# A helical minibinder against the glycine cleavage system transcriptional repressor

The surface this binder covers on the bacterial glycine cleavage system transcriptional repressor is made of exposed β-strands, a neighbouring helix and the loops around them. It mixes hydrophobic patches with charged side chains, and the 69-residue binder lays two helices across it.

Target sequence: MASNPNATHYTVLTAVGPNRPGLVDICSRTIRDCGCNIVDSRMTVLGGEFAMIMLLSGPWDAIARLEDAVRRLQESLDLTVITRRTEQGQNPSGCMLPYSVEVVGLDHPGIVHEIAHFFSTREISIEDLYTSSYAAAHTGAPMFSLHMHISLPQDVSIAALRGEFLDFCDHLNLDAVMEPVK

Starting binder sequence: LSPEFLREYQEILRPHVAERNRADAEIDAIRGQLSEDEYWRLQREAREPLRAKFIEDVEALIAKHRAQQ

Structure prediction before any mutation:
Amino acid sequence: MASNPNATHYTVLTAVGPNRPGLVDICSRTIRDCGCNIVDSRMTVLGGEFAMIMLLSGPWDAIARLEDAVRRLQESLDLTVITRRTEQGQNPSGCMLPYSVEVVGLDHPGIVHEIAHFFSTREISIEDLYTSSYAAAHTGAPMFSLHMHISLPQDVSIAALRGEFLDFCDHLNLDAVMEPVK
Amino acid sequence: LSPEFLREYQEILRPHVAERNRADAEIDAIRGQLSEDEYWRLQREAREPLRAKFIEDVEALIAKHRAQQ
């Protein structure tokens, strides 16, 4: 069975390596030149390391050209680059609601795991997560800050979940907010 | 963490939690009169100043202890 050559295909591209100016420019130019479109992307620099993840779309031949370009990107940019074919990034149920979670307070070992575990045991998906500890240079008593987006199935009560999460964070000496994405 | 720092932090956190719980209870008392959008708007309006003050107070505590070192 031959695939439709004009059908839209999806791949995820990840890249990591030493940060320097121009990495996004060169990567995005290579993606465009292959005939792919950037559907969604995240990029950050942590500890001097560049990290990027992109959802790309295009016809079969564009995706294949991109896959062939990976070796060149890795060598020319000093990055580890991986692609993985995927299906379009649809809401699987169409019944998922996005919520924003913000947590602040005194840092202690294992906070990220404890919070992630709270959602994992309830089968709630974490869509993105970023954390920081911005007082580490001050007193040795760093502030912890966490921001995440979760996808809440319709059969989960937001009122019950929010109450449980706030109470959970209170016991960790953390202040929490959970609300719909604005 | 020194026991002194942790105690001072909890003295900031405890009243903050109490005020958050009071604001939540006030909004919940009128929940039946609120649309979904109105409920979350009131939650946000109550929460934002409380969080801002909490962060300010903790940052001042951190700065105080930094100055002592």
């Amino acid at each position: 069975m031959a695939s439709n050559p004009n059908a839209t295909h999806y791949t995820v591209l990840t890249a990591v390596g030493p940060n320097r100016p121009g990495l996004v420019d060169i990567c995005s130019r290579t993606i465009r030149d292959c005939g792919c479109n950037i559907v969604d992307s995240r990029m950050t620099v942590l500890g001097g390391e560049f990290a990027m993840i992109m959802l790309l779309s295009g016809p079969w031949d564009a995706i294949a050209r991109l896959e062939d370009a990976v070796r060149r990107l890795q060598e020319s940019l000093d990055l580890t680059v991986i692609t993985r074919r995927t299906e379009q990034g649809q809401n699987p149920s169409g019944c998922m609601l996005p919520y924003s979670v913000e947590v602040v307070g005194l840092d202690h070992p294992g906070i990220v795991h404890e919070i992630a575990h709270f959602f994992s045991t309830r089968e709630i998906s974490i869509e993105d997560l970023y954390t920081s500890s911005y007082a580490a240079a001050h007193t040795g008593a760093p502030m912890f800050s966490l921001h995440m987006h979760i996808s809440l199935p319709q059969d989960v009560s937001i009122a019950a979940l929010r109450g449980e999460f706030l109470d959970f964070c209170d016991h960790l000496n953390l202040d929490a907010v959970m609300e719909p994405v604005k | 963490l020194s026991p002194e720092f942790l105690r001072e932090y909890q003295e900031i956190l405890r009243p903050h939690v109490a005020e958050r719980n009071r604001a939540d209870a006030e909004i919940d008392a009128i929940r039946g009169q609120l649309s979904e959008d109105e409920y979350w708007r009131l939650q946000r309006e109550a929460r934002e100043p409380l969080r801002a003050k909490f962060i300010e107070d903790v940052e001042a505590l951190i700065a105080k202890h930094r100055a002592q070192q």

All structures and outcomes here are computed, and none has been tested by experiment. Mutations are always in the binder, and every residue numbered above 100 belongs to the target.

## Trial 1: Asp24→Arg

For the Asp24→Arg variant, the predicted affinity improves. Asp24, in the first helix, forms a salt bridge with the target's Arg162. Arginine gives that up and brings a like charge alongside, but it packs against both Arg162 and Leu166, while the binder's Arg44 gains packing on Glu179. The longer side chain probably buries enough surface to outweigh the repulsion. This becomes the best design so far.

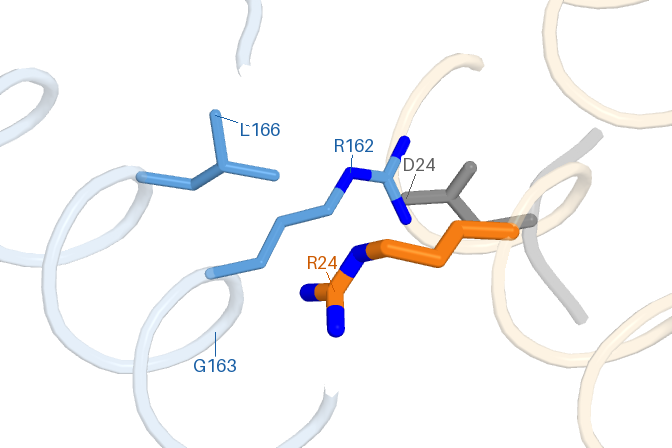
Asp24→Arg near the target's Arg162 and Leu166, with the old side chain in gray, the new one in orange and target residues in blue. These views use one predicted model apiece and draw its polar contacts as dashes; some don't hold up in repeat predictions, and the text doesn't count them.

## Trial 2: Tyr9→Trp + Leu13→Val

Were the binder to take on Tyr9→Trp + Leu13→Val, the predicted result would be weaker binding. Tyr9, in the first helix, packs on the target's Gly105, Leu106 and Asn173 and hydrogen-bonds to the backbone of the last two. Tryptophan keeps a hydrogen bond to Asn173 but loses the Gly105 contact and the bond to Leu106. Valine falls short of Asn173, which Leu13 reaches, and the binder's Arg51 loses its salt bridge to Glu102. Either mutation could be responsible, and neither is kept.

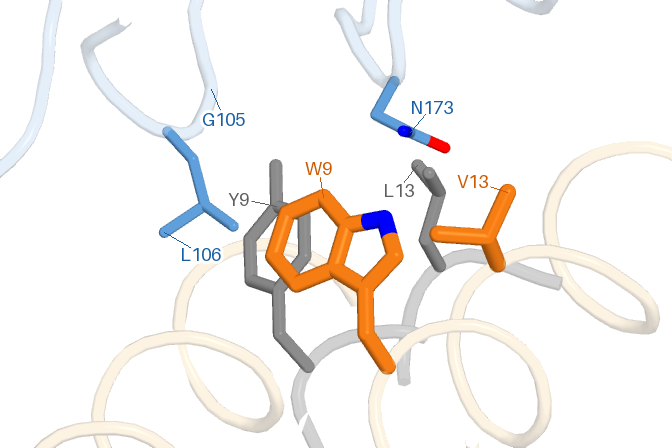
Tyr9→Trp + Leu13→Val beside the target's Gly105, Leu106 and Asn173.

## Trial 3: Arg47→Asn + Ile62→Ala

In sum, Arg47→Asn + Ile62→Ala is a neutral change in the prediction. In the second helix, Arg47 packs on the target's Val177 and pairs with Glu179, whereas asparagine only grazes Arg162. Alanine at 62 keeps isoleucine's contact with Ala141 but loses Met143. These contacts appear dispensable, though the pair brings no gain and is left behind.

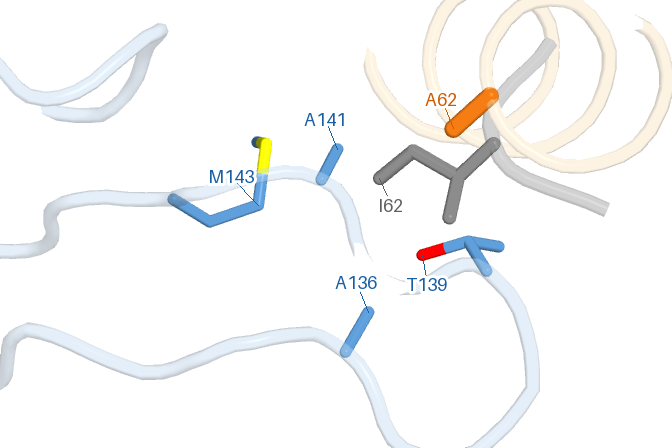
Ile62→Ala near the target's Ala141 and Met143.

## Trial 4: Leu13→His + Glu59→Leu

Against the best design so far, Leu13→His + Glu59→Leu comes out better in predicted binding. Leu13 packs only on the target's Asn173; histidine adds Asp170 and a hydrogen bond to the Leu174 backbone. On the second helix, Glu59 has no stable contact in the current design, while leucine settles against Met143. A polar ring beside polar groups and a hydrocarbon beside methionine both make sense, and the credit cannot be divided. Both are carried forward with Arg24.

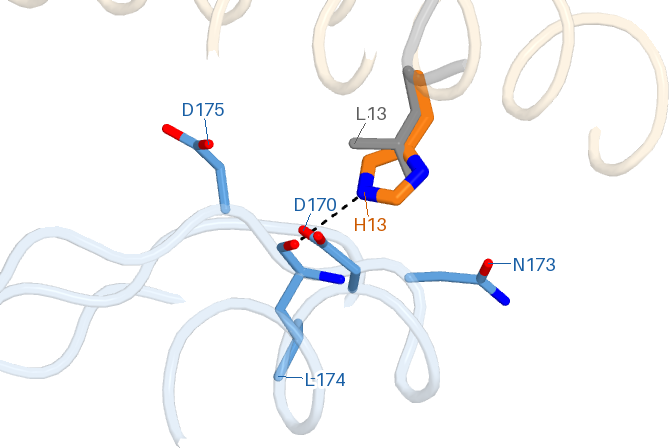
Leu13→His with the target's Asp170, Asn173 and Leu174.

## Trial 5: Tyr9→Asn + Ile62→Lys

With Tyr9→Asn + Ile62→Lys, computed binding shows a large decrease. Tyr9 here packs on the target's Leu106 and Asn173 and bonds to the Asn173 backbone; asparagine only brushes them. Lys62 leaves Ala141 for Leu106 and the Pro142 backbone. The whole binder shifts, Arg24 loses its packing, and Gln10 loses a hydrogen bond to Asn173. Losing the ring is a plausible cause, though lysine may contribute. The pair is rejected.

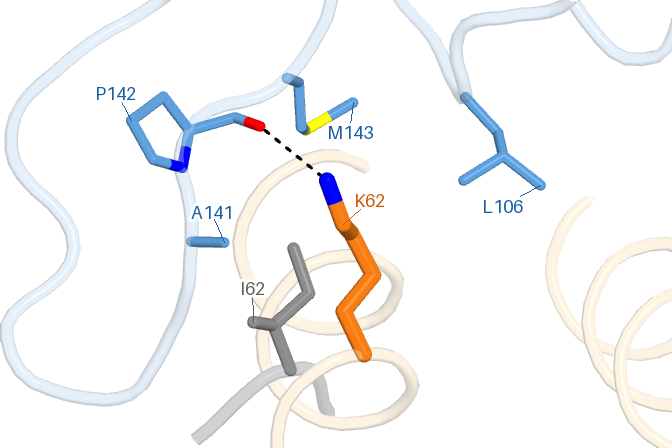
Ile62→Lys among the target's Leu106, Ala141 and Pro142.

## Trial 6: Tyr9→Thr

For the Tyr9→Thr variant, the predicted affinity declines sharply. Threonine hardly reaches the target's Leu106 and lets go of Asn173. Far along the interface, the binder's Arg24 comes off Arg162 and Trp40 off Ile158. This single mutation isolates position 9, and suggests that tyrosine's long ring and hydrogen bond help seat the entire binder. Tyrosine stays.

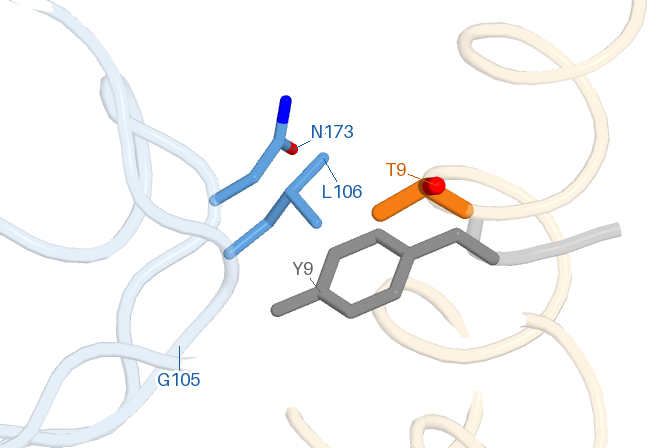
Tyr9→Thr beside the target's Gly105, Leu106 and Asn173.

## Trial 7: His16→Asn + Leu59→Glu

Were the binder to adopt His16→Asn + Leu59→Glu, the expected result would be a large loss of binding. His16, in the first helix, packs on and hydrogen-bonds to the target's Asp175, which the shorter asparagine scarcely contacts. Restoring glutamate at 59 trades the Met143 packing for a glancing touch on Tyr134. Arg24 also loses its packing on Arg162. Both helices give up a contact, so neither mutation can be singled out, and both are dropped.

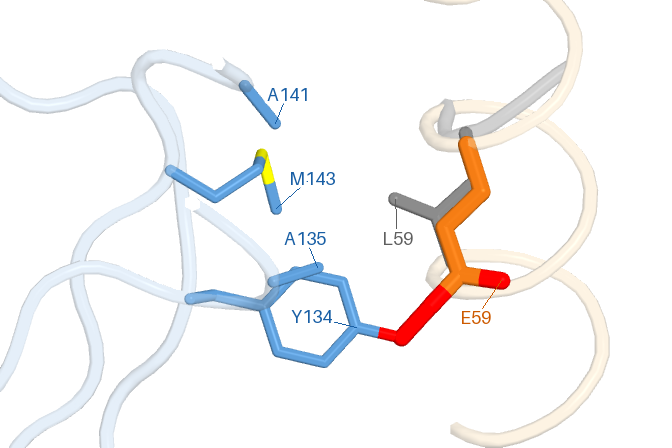
Leu59→Glu near the target's Tyr134 and Met143.

## Trial 8: Tyr9→Arg + Arg20→Lys

On balance, Tyr9→Arg + Arg20→Lys is a major predicted setback. Arginine at 9 is long but makes little contact with the target's Leu106 or Asn173, so length alone seems no substitute for tyrosine. Lys20 preserves Arg20's salt bridges to Asp170 and Asp175 but not its packing on Leu166. The binder's Arg51 and Phe54 also come off Val177 and Val104, respectively. Since losing Tyr9 can be so damaging alone, the cost of lysine remains unknown. Neither is kept.

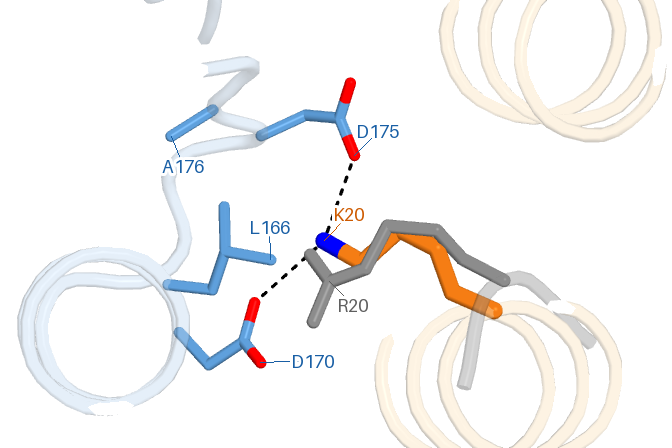
Arg20→Lys facing the target's Leu166, Asp170 and Asp175.

## Trial 9: Arg51→Tyr + Ile62→Leu

Compared with the best design so far, Arg51→Tyr + Ile62→Leu is predicted to bind less well. Arg51 reaches from the second helix across the target's Glu102, Val104 and Val177, engaging Asp175 through both a salt bridge and a backbone hydrogen bond. Tyrosine retains only Val104. Leu62 adds Met143 to its Ala141 contact and Arg66 gains a bond to the His138 backbone, but Phe54 and Leu59 lose packing on Val104 and Met143. The missing arginine network is the likelier cause, and the pair is discarded.

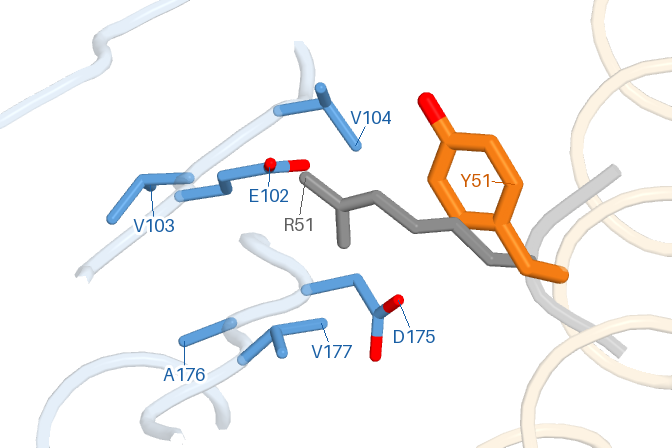
Arg51→Tyr over the target's Glu102, Val104, Asp175 and Val177.

## Trial 10: Arg66→Lys

Arg66→Lys produces no appreciable change in computed binding. Arg66, near the end of the second helix, bonds to the backbone of the target's Thr139 and rests on Gly140. Lysine merely skims Thr139, suggesting that these peripheral contacts contribute little. The best design so far stands.

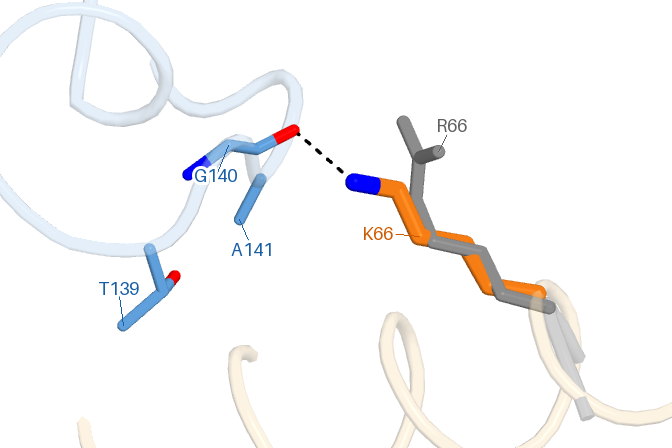
Arg66→Lys near the target's Thr139 and Gly140.

## Trial 11: Gln10→Lys

For the Gln10→Lys variant, the predicted affinity holds steady. This first-helix position exchanges a hydrogen bond to the target's Asn173 for packing on it. Arg51 gains a bond to the Glu102 backbone but loses Val177, and Ile55 loses Val104. The Gln10 bond, also lost in trials 5 to 8, thus seems unlikely to explain those declines. Lysine is not adopted.

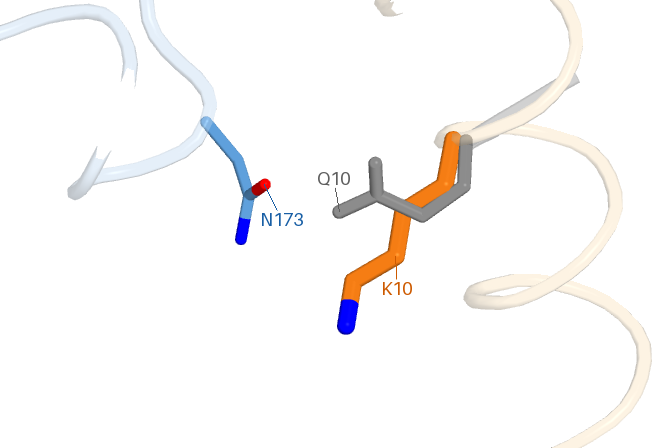
Gln10→Lys beside the target's Asn173.

## Trial 12: Arg66→Ala

Were the binder to carry Arg66→Ala, no real change in binding would be expected. Alanine loses the hydrogen bond and Gly140 packing, leaving faint contacts with the target's Ala137 and Thr139. Apparently neither charge nor length is needed here. Arg66 remains, since nothing is gained.

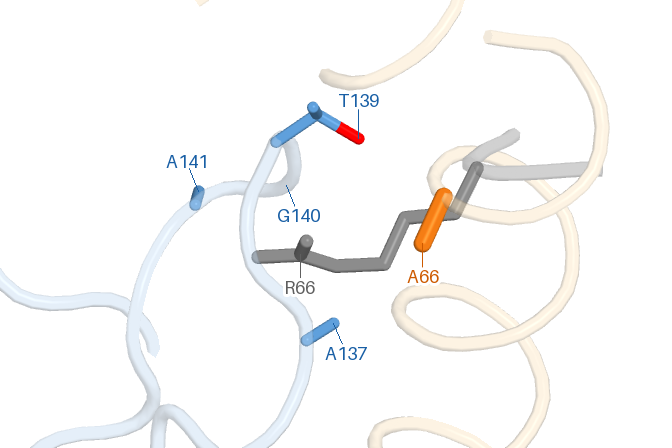
Arg66→Ala near the target's Ala137, Thr139 and Gly140.

## Trial 13: Leu1→Pro + Pro15→Ser

Taken together, Leu1→Pro + Pro15→Ser is predicted to be neutral. Proline at the N-terminus gives up leucine's packing on the target's Leu106, while position 15, in the first helix, has no lasting contact either way. His13 gains packing on Leu174, as Gln10, Arg24 and Arg51 lose contacts. The terminal leucine looks optional, and the pair is not retained.

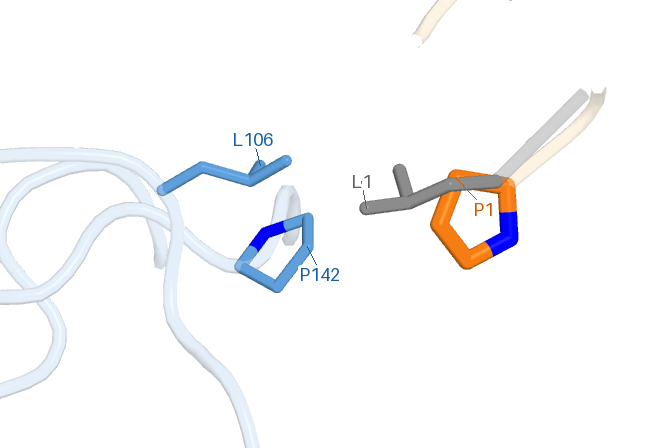
Leu1→Pro near the target's Leu106 and Pro142.

## Trial 14: Pro15→Ser + Lys53→Arg

Relative to the best design so far, Pro15→Ser + Lys53→Arg is about equivalent in predicted binding. Neither position, one on each helix, holds a contact with the target before or after. The indirect changes match trial 13, hinting that they come from the shared replacement of a helical proline. The design stays as it is.

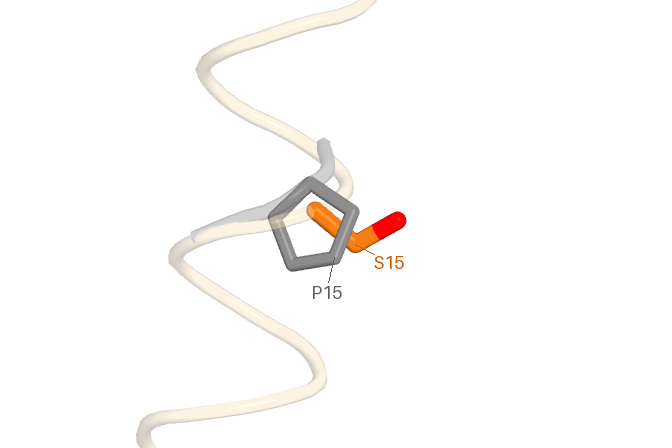
Pro15→Ser, with no target residue close enough to be drawn.

## Trial 15: Phe5→Met + Arg66→Ala

With Phe5→Met + Arg66→Ala, computed binding is essentially unchanged. Phe5, early in the first helix, packs on the target's Leu106, which methionine only grazes. Ala66 rests on Thr139 without a hydrogen bond, and Ile62 gains contact with Leu106, perhaps compensating. Since Arg66→Ala is neutral alone, the Phe5 ring also seems replaceable. Neither mutation is carried forward.

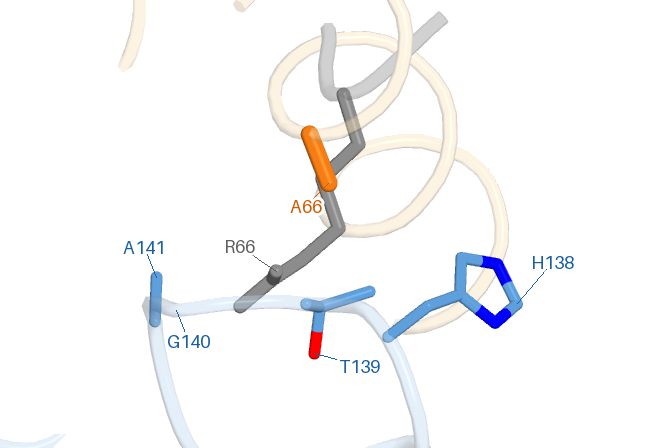
Arg66→Ala beside the target's Thr139 and Gly140.

## Trial 16: Leu6→Ile

For the Leu6→Ile variant, the modelled affinity stays about level. Leu6, in the first helix, is only just within reach of the target's Leu106, and isoleucine makes no consistent contact. Gln10, Arg51 and Ile55 lose contacts without evident cost. The position seems marginal, and leucine is retained.

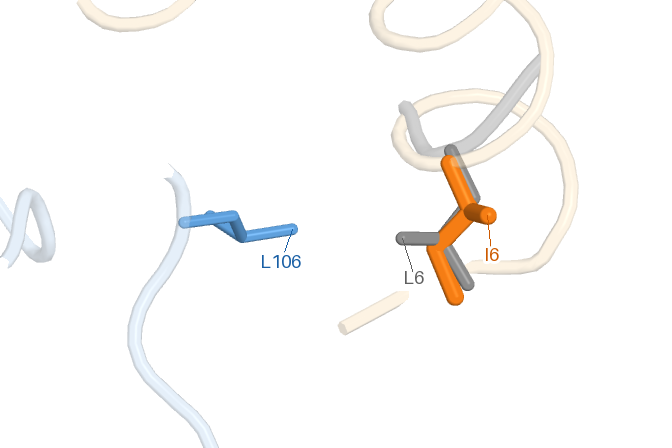
Leu6→Ile near the target's Leu106.

## Trial 17: Gln43→Lys + Arg51→Gln

Were the binder to take on Gln43→Lys + Arg51→Gln, the prediction would be a severe loss of binding. The variant cannot be placed reliably on the target, so its contacts are unknown. Gln43, in the second helix, hydrogen-bonds to the target's Arg162, where lysine would bring another positive charge, and glutamine at 51 cannot form the salt bridge to Asp175. Either could matter, although trial 9 also points toward Arg51. Both are rejected.

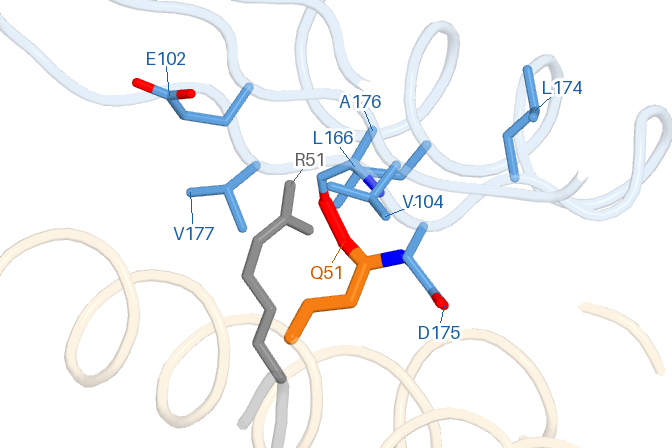
Arg51→Gln with the target's Glu102, Val104, Asp175 and Val177.

## Trial 18: Leu1→Met

Overall, Leu1→Met is a neutral change in predicted binding. Methionine packs on the target's Leu106 as leucine does, and only the Gln10 bond to Asn173 is lost. This fits a tolerant terminus, and the mutation is not kept.

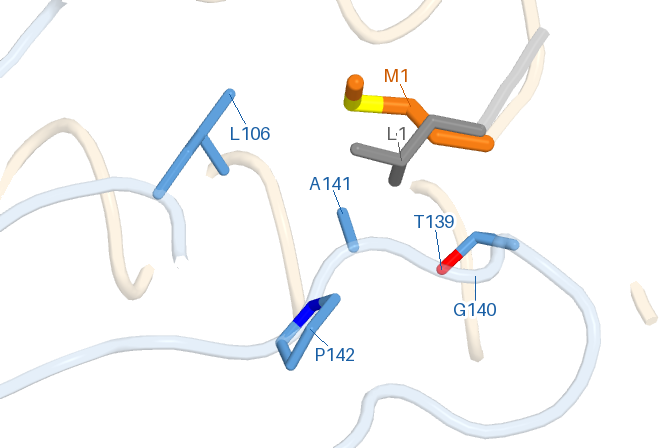
Leu1→Met near the target's Leu106 and Pro142.

## The resulting design

The best design overall comes from trial 4 and carries Leu13→His + Asp24→Arg + Glu59→Leu. It is predicted to bind far better than the start, with a confidently modelled interface.

Final binder sequence: LSPEFLREYQEIHRPHVAERNRARAEIDAIRGQLSEDEYWRLQREAREPLRAKFIEDVLALIAKHRAQQ

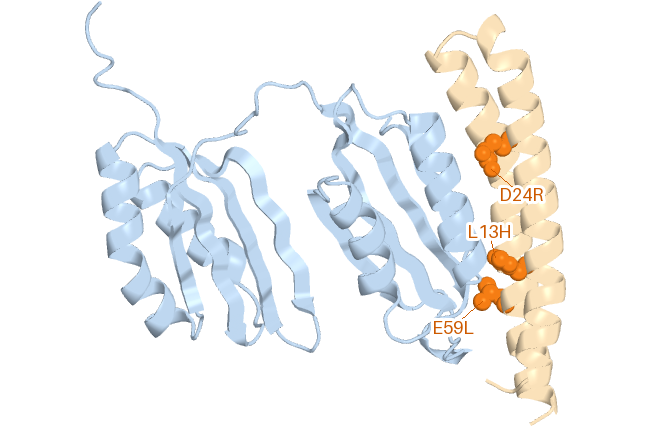
The whole final complex, with the target in pale blue, the binder in pale orange and the side chains that differ from the start as orange spheres.

## What this target wants from a binder

The predictions most clearly favor tyrosine at binder position 9, bridging the target's Leu106 and Asn173 with a ring and a backbone hydrogen bond. Every variant replacing it fares worse, though only threonine is tested alone.

Around the target's acidic Asp170 and Asp175, they favor side chains that both pack and make polar bonds: His13, His16, Arg20 and Arg51. That evidence comes from paired mutations, so individual contributions are uncertain. At 24, arginine's packing on Arg162 and Leu166 is preferred to aspartate's salt bridge, and at 59 the favored design puts a hydrophobic leucine against Met143. Trp40 and Phe54 supply aromatic packing but are never varied.

Binder positions 1, 5, 6, 10, 15, 47, 53 and 66 tolerate the substitutions tried, as does 62 with alanine. The predictions argue against replacing Tyr9, stripping partners from the target's Asp175, or choosing a residue on charge pairing alone.